The target is a DUF4365 domain-containing protein from Nostocales.

Target sequence: MSLNTQKEDFSYAYVYAVTATAGYSLQAATRRLDDSGIDATITVPGKLNSKRLPRFDVQIKSTSQDVLKETLIKYRLSTKNYDELREDDPFVPQLLIVVLVPEAVSDWLSQTEESLCLFRCGYWLSLRGQPAVDNKTSITVEIKRQNIFSPDALKTIMSRIAVGESL

Starting minibinder sequence: MRERERKLYEMAREMEREAERVKDAEEMFKLAIKYMWYLQKYYSLRKTPAFKEAKRAADEMAERYDELAEQ

A model of the two together, with the target as the first chain:
Amino acid sequence: MSLNTQKEDFSYAYVYAVTATAGYSLQAATRRLDDSGIDATITVPGKLNSKRLPRFDVQIKSTSQDVLKETLIKYRLSTKNYDELREDDPFVPQLLIVVLVPEAVSDWLSQTEESLCLFRCGYWLSLRGQPAVDNKTSITVEIKRQNIFSPDALKTIMSRIAVGESL
Amino acid sequence: MRERERKLYEMAREMEREAERVKDAEEMFKLAIKYMWYLQKYYSLRKTPAFKEAKRAADEMAERYDELAEQ
Repeated sequence: MSLNTQKEDFSYAYVYAVTATAGYSLQAATRRLDDSGIDATITVPGKLNSKRLPRFDVQIKSTSQDVLKETLIKYRLSTKNYDELREDDPFVPQLLIVVLVPEAVSDWLSQTEESLCLFRCGYWLSLRGQPAVDNKTSITVEIKRQNIFSPDALKTIMSRIAVGESL
Repeated sequence: MRERERKLYEMAREMEREAERVKDAEEMFKLAIKYMWYLQKYYSLRKTPAFKEAKRAADEMAERYDELAEQ
């Protein structure tokens, strides 16, 4: 297993932990065959605001690069993924999640009897309805630092999806 | 094109049979997710009667899950 694959698997663990804490279900795609861009679907296993099984798709990216700025995260996203995520009429809403992971594997996780800490933090972004770009390979997207992918944020995101609100 | 539409109608009928047969909430949930993933592959056909029929069957499966889960 490559370090890049290991880092991707670790970022799934972050998303899984947040999803489980919110009481929602996560269904992951096969990571080796995921050229479609979609990495997982998060679903409420019941009703929320009268909507049955509200859900959305995620693309999960990981990085150890210094992308965290004063108010923003600047992440270089492939044009393929950008075009997938900006779809204005998707089957279900789609979100980008970028998980910041330390460069050294030994720094990824801290374990005591009291807690397990996963380093460092995931951030979410909706690109729905964004304009097409002339870029050849990639575009830098900006994610607000306040868009932390936390259980509370996930519950808020899902509530808005359940009533058809944009994110 | 006709082959993909035929598969959508087959999927709708399969969902209807499974929604009637399955009594376990967890099993129904897994099926609902599975079929939504299958439907996503056919989203280019979303305006066709075939896709609308399959989507209707998937929505009914979600309703049956909700009924089972409330027990």

All structures and binding effects described here are computed rather than measured.

## Trial 1

Predicted binding after L39→D/F51→L/E63→D/D66→P is greatly reduced, and the starting design remains the parent. The variant cannot be placed reliably on the target. In the parent, binder L39 and F51 rest against target F91, while E63 and D66 meet target R52, D66 through a salt bridge. A charge beside the aromatic ring and a proline in helix 3 are both plausible liabilities.

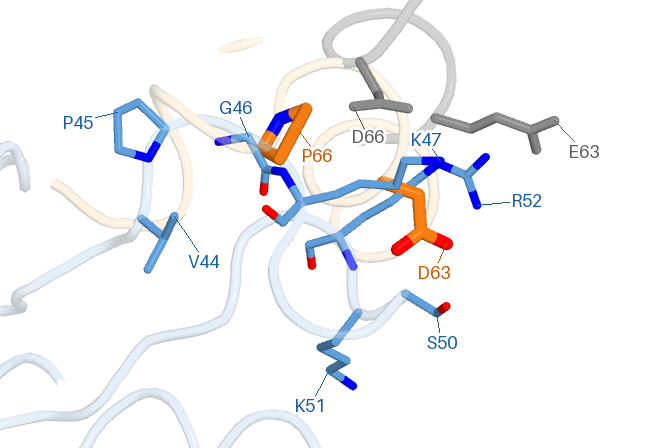
D66→P and E63→D laid onto the parent's pose near target K47 and R52, with old side chains gray, new ones orange and target residues blue. The close-ups each come from a single predicted structure, whose polar contacts are dashed; some don't hold up in repeat predictions, and the text doesn't count them.

## Trial 2

The model suggests that K30→R/I33→V/W37→R/Q40→K raises affinity, and this variant becomes the parent. All these edits lie in helix 2. At binder position 40, a hydrogen bond to target D57 becomes a salt bridge, a plausible source of the gain. Binder V33 keeps the contacts with target Q27 and T43, R30 grazes target Q27, and R37 gives up the tryptophan's hold on target A29 and T41.

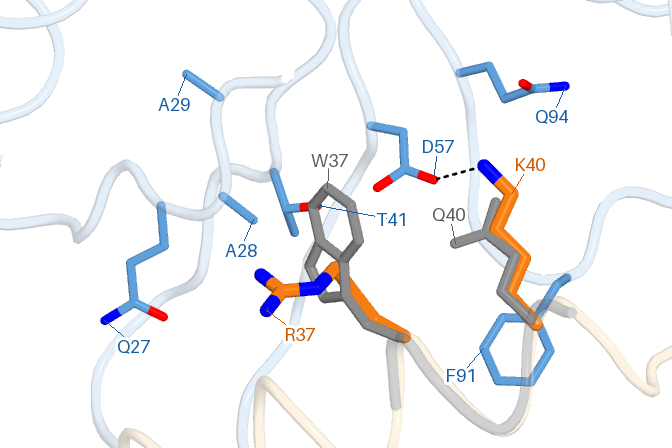
W37→R and Q40→K with target Q27, A29, T41 and D57.

## Trial 3

In silico, F29→L/V33→I/R37→W/A58→L should lower affinity sharply, so the parent stands. No dependable binding mode emerges. The edits at 33 and 37 restore starting residues, which leaves suspicion on the new leucines. Binder F29 had covered target S25, T43, P45 and L53, whereas A58, in helix 3, had no lasting contact.

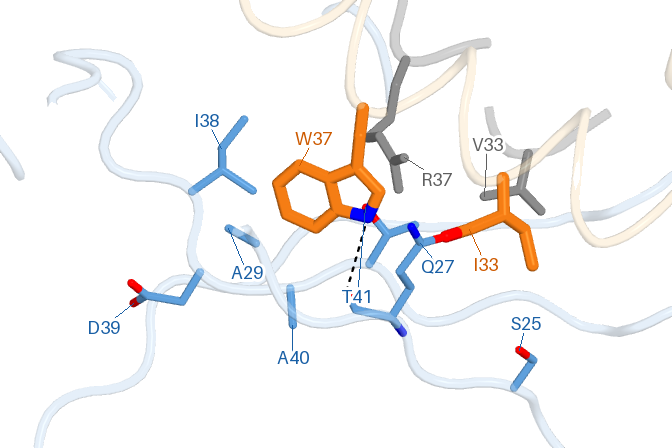
R37→W and V33→I with target Q27, A29 and T41.

## Trial 4

The prediction for F29→L/D59→E is affinity-reducing, and neither edit is kept. Binder L29 still reaches target P45 and L53 but loses S25 and T43. Position 59, in helix 3, stays clear of the target with either acid. The likelier cause is therefore the leucine, which seems too small to span the surface that the phenyl ring covers.

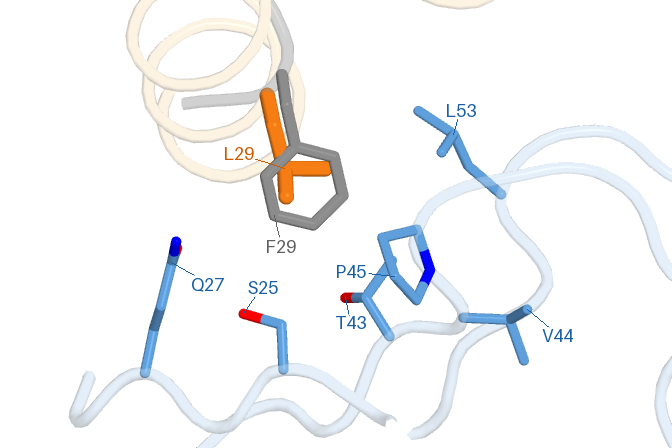
F29→L with target S25, T43, P45 and L53.

## Trial 5

Variant K34→E/A62→I/D66→F is predicted to be affinity-enhancing and becomes the parent. In helix 3, binder F66 exchanges the salt bridge to target R52 for packing across G46, K47, R52 and L53, while I62 concentrates on target L53. Binder E34 only brushes target Q27. The target's lysine and arginine have long aliphatic stems, and covering these along with L53 may be worth more than an exposed ion pair.

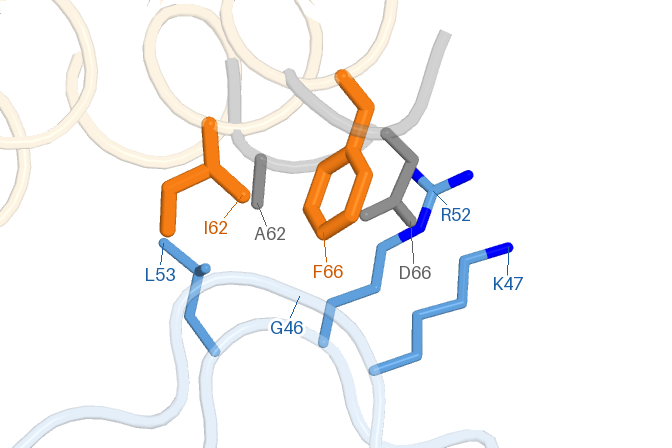
D66→F and A62→I with target G46, K47, R52 and L53.

## Trial 6

With M36→D/R37→L/Y43→L, the design is expected to bind far more loosely than the parent, which is retained. Binder D36 gains a salt bridge to target R55, but the charge sits against target F91, where shedding water may be costly. Binder L37 loses the hydrogen bond that R37 now makes to target T41. In the loop between helices 2 and 3, L43 keeps target F91 but loses P90.

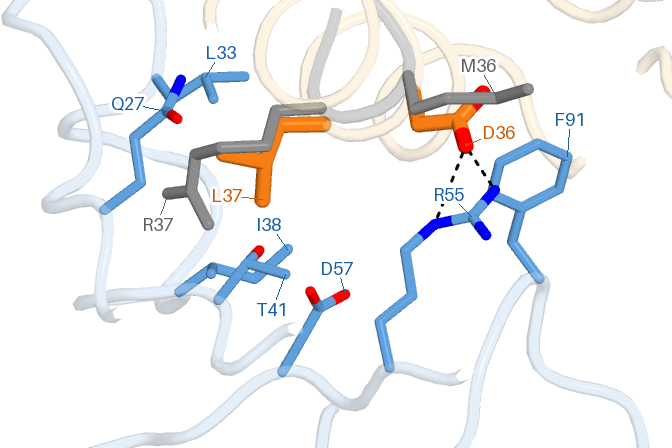
R37→L and M36→D with target L33, T41, R55 and F91.

## Trial 7

Computed binding after R30→E/R46→I is much weaker, and both edits are dropped. The variant has no well-defined position on the target. In the parent, binder R30 makes a backbone hydrogen bond with target Q27, and loop residue R46 pairs with target D89. Isoleucine cannot form that salt bridge, although the charge reversal at 30 may also contribute.

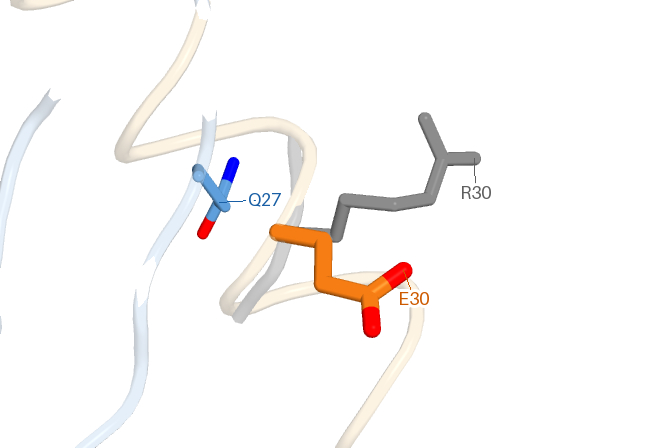
R30→E laid onto the parent's pose beside target Q27.

## Trial 8

The model suggests that R37→N/F51→Y leaves affinity far lower than before, so the parent is unchanged. Binder N37 preserves the hydrogen bond to target T41 but loses the packing against A29 and T41. Binder Y51 makes only a glancing contact with target F91. The hydrogen bond alone appears insufficient at 37, or the added hydroxyl fits poorly at 51, or both.

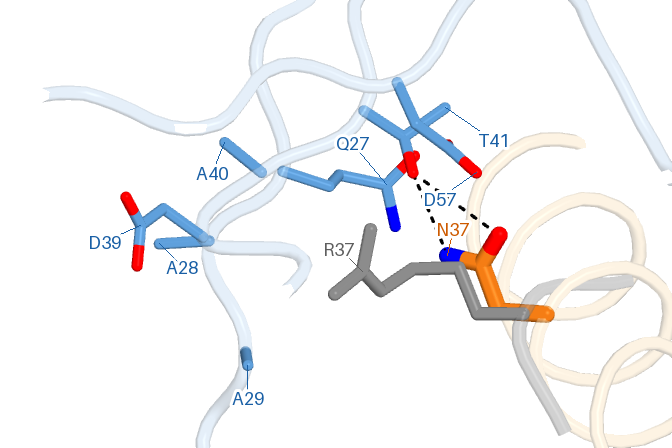
R37→N with target Q27, A29 and T41.

## Trial 9

In silico, Y43→R/Y65→L should weaken binding greatly, and the variant is set aside. Its docking is uncertain, so only the parent's contacts offer guidance. Binder Y43 lies against target P90 and F91, while Y65, in helix 3, leans on target L53 and hydrogen-bonds to the P45 backbone. Arginine is probably a poor substitute for the first ring, and leucine cannot make the second residue's hydrogen bond.

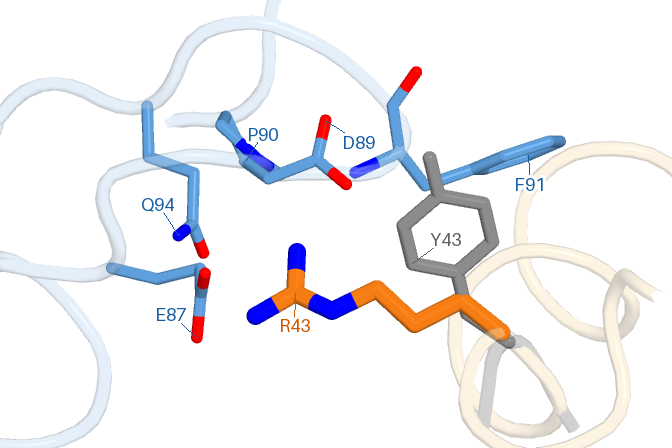
Y43→R laid onto the parent's pose near target D89, P90 and F91.

## Trial 10

The prediction for V33→I/M36→Q is affinity-enhancing, and both edits are carried forward. Binder I33 touches target Q27, T41 and T43, as valine did. Binder Q36 loses the methionine's contact with target F91 but adds a hydrogen bond to target R55. A neutral amide may satisfy that arginine without the desolvation cost of an acid. The gain comes even though binder K55 now approaches the like-charged target R55.

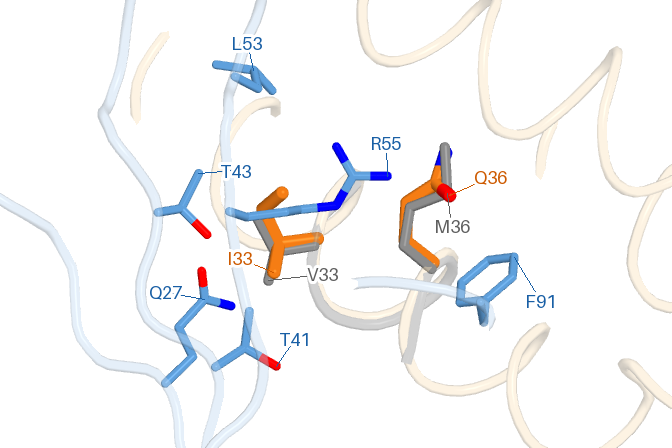
V33→I and M36→Q with target Q27, T41, T43 and R55.

## Trial 11

Variant E34→R/L39→Q is predicted to be strongly affinity-lowering and is discarded. The model finds no trustworthy arrangement of the complex. Binder E34 had scarcely met target Q27, whereas L39 had packed against target F91. As with the aspartate in trial 1, a polar residue at 39 may spoil the hydrophobic surroundings of that ring, though neither substitution is tested alone.

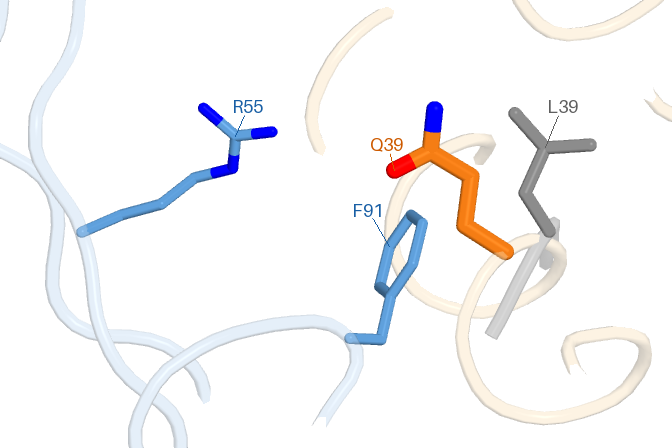
L39→Q laid onto the parent's pose near target R55 and F91.

## Trial 12

With A19→I/I33→V/R37→W, the design is expected to bind much less tightly than the parent, which stays. Binder W37 keeps the hydrogen bond to target T41 and extends its packing to A28 and L33, and V33 retains the isoleucine's partners. These contacts do not explain the loss. Binder I19 lies in helix 1, off the interface, where its extra bulk might disturb the binder's own fold.

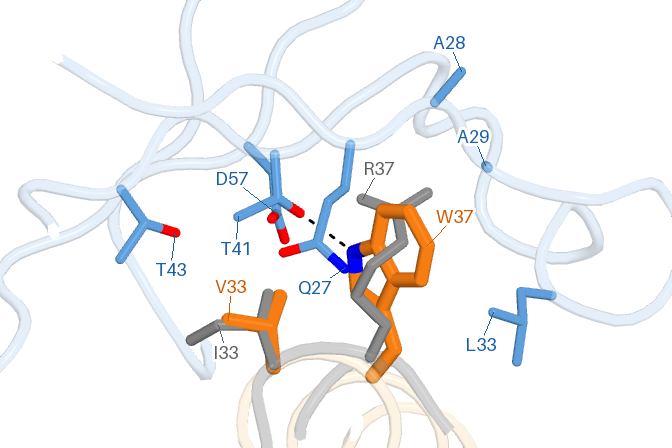
R37→W and I33→V with target A28, A29, L33 and T41.

## Trial 13

Modelled binding after F51→L/E63→R is greatly reduced, and the parent is kept. Both edits remove an interaction from helix 3. Binder L51 no longer reaches target F91. Binder E63, which forms a salt bridge with target R52 in this parent, becomes a like-charged residue that hardly meets it. Either change could account for the decline.

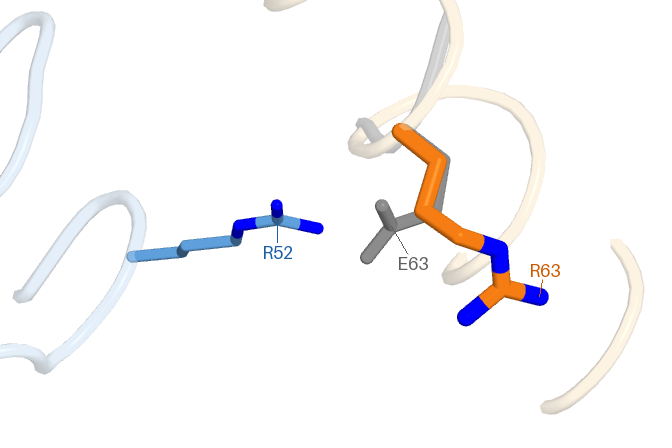
E63→R beside target R52.

## Trial 14

The model suggests that Q36→M/F66→E leaves affinity far below the parent's, so neither edit is adopted. Binder M36 regains target F91 but loses the hydrogen bond to target R55. Binder E66 forms a salt bridge with target R52 while abandoning G46, K47 and L53. Together with trial 5, this suggests that broad aromatic packing suits position 66 better than charge pairing, although the edit at 36 may share the blame.

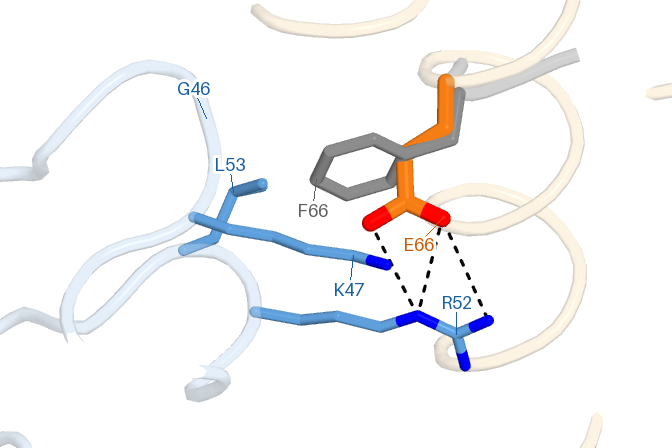
F66→E with target G46, K47, R52 and L53.

## Trial 15

In silico, L39→R/R46→A should lower affinity substantially, and the parent holds. Binder R39 still lies against target F91, but brings a charge to a site previously filled by leucine. Binder A46 loses the salt bridge to target D89. Each change echoes an earlier unfavorable trial, and their separate effects cannot be resolved.

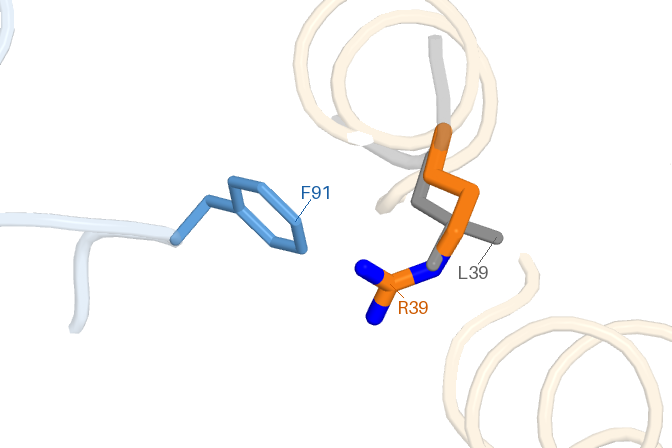
L39→R beside target F91.

## Trial 16

The prediction for R37→W/A58→L is affinity-enhancing, and the variant becomes the parent. Binder W37 spreads over target Q27, A28, A29, L33 and T41 and keeps the hydrogen bond to T41, while L58 just reaches target F91. Binder K55 also ceases to crowd target R55. The indole plausibly helps by combining a broad face with a hydrogen-bond donor. Its benefit evidently depends on context, since trial 3 contains both edits alongside L29, and trial 12 pairs W37 with I19 and V33.

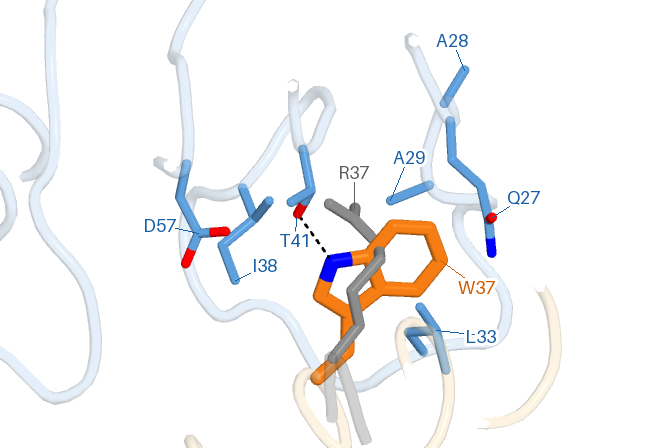
R37→W with target Q27, A28, A29, L33 and T41.

## Trial 17

Variant R30→M/Y38→L is predicted to be strongly affinity-lowering and is not retained. Binder M30 still touches target Q27, but the backbone hydrogen bond disappears, and L38 loses the tyrosine's contact with target L33. Binder W37 also shifts from target Q27 and A28 toward D39, A40 and D57. The replaced residues may therefore help to seat helix 2.

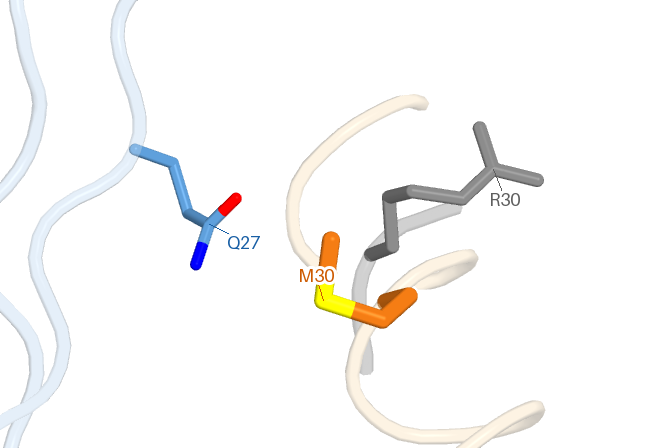
R30→M beside target Q27.

## Trial 18

With W37→E/Y43→F, the design is expected to bind far more weakly than the parent, and both edits are rejected. Binder E37 hydrogen-bonds to the backbone of target T30, but retains only A29 among the tryptophan's partners. Binder F43 preserves the packing on target D89, P90 and F91 yet, lacking a hydroxyl, loses the hydrogen bonds to the D89 and P90 backbone. Both losses probably matter.

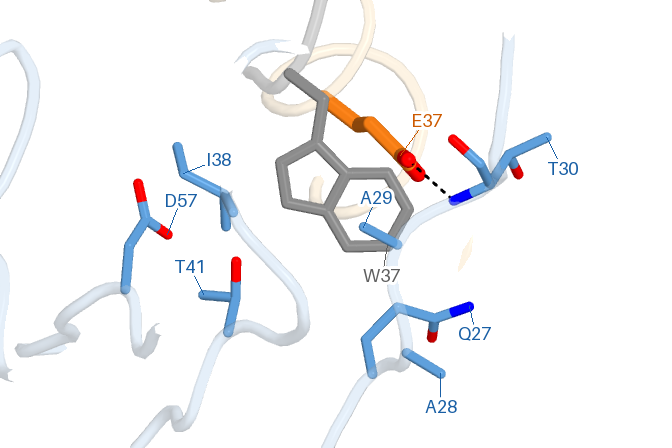
W37→E with target Q27, A29, T30 and T41.

## The final design

The best design is the variant from trial 16, which has a confidently modelled interface and is predicted to bind far better than the start. It differs from the start by K30→R/K34→E/M36→Q/Q40→K/A58→L/A62→I/D66→F, with I33 and W37 having returned to their original identities.

Final sequence: MRERERKLYEMAREMEREAERVKDAEEMFRLAIEYQWYLKKYYSLRKTPAFKEAKRALDEMIERYFELAEQ

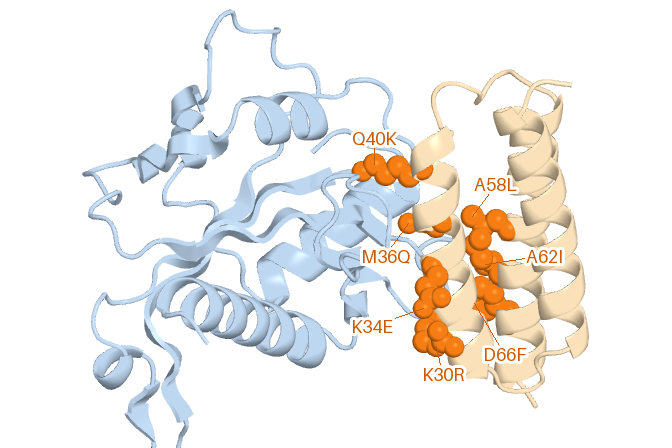
The final complex, with the target pale blue, the binder pale orange and side chains that differ from the start as orange spheres.

## What the predictions favor

Because the edits come in groups, the preference at any one position is an inference. Along the target's strands and adjoining loops, the predictions favor large side chains on helix 2: F29 over target S25, T43, P45 and L53, a branched I33 against target Q27 and T41, and W37 packing widely while hydrogen-bonding to target T41. Binder R30 and Y38 support this face at target Q27 and L33. The favored polar partners are a neutral Q36 for target R55 and a positive K40 for target D57 and Q94.

Around target F91, the predictions favor hydrophobic L39 and F51, with Y43 supplying both a ring and backbone hydrogen bonds, and R46 pairing with target D89. At the target's P45 to L53 loop, they favor nonpolar I62 and aromatic Y65 and F66.

The changes to avoid are smaller replacements for these aromatic residues, polar or charged side chains at 39, loss of arginine at 30 or 46, a positive charge at 63 and proline at 66. New salt bridges from acids at 36 or 66 appear only in variants predicted to bind much more weakly, so charge pairing is favored only where the surrounding packing is preserved.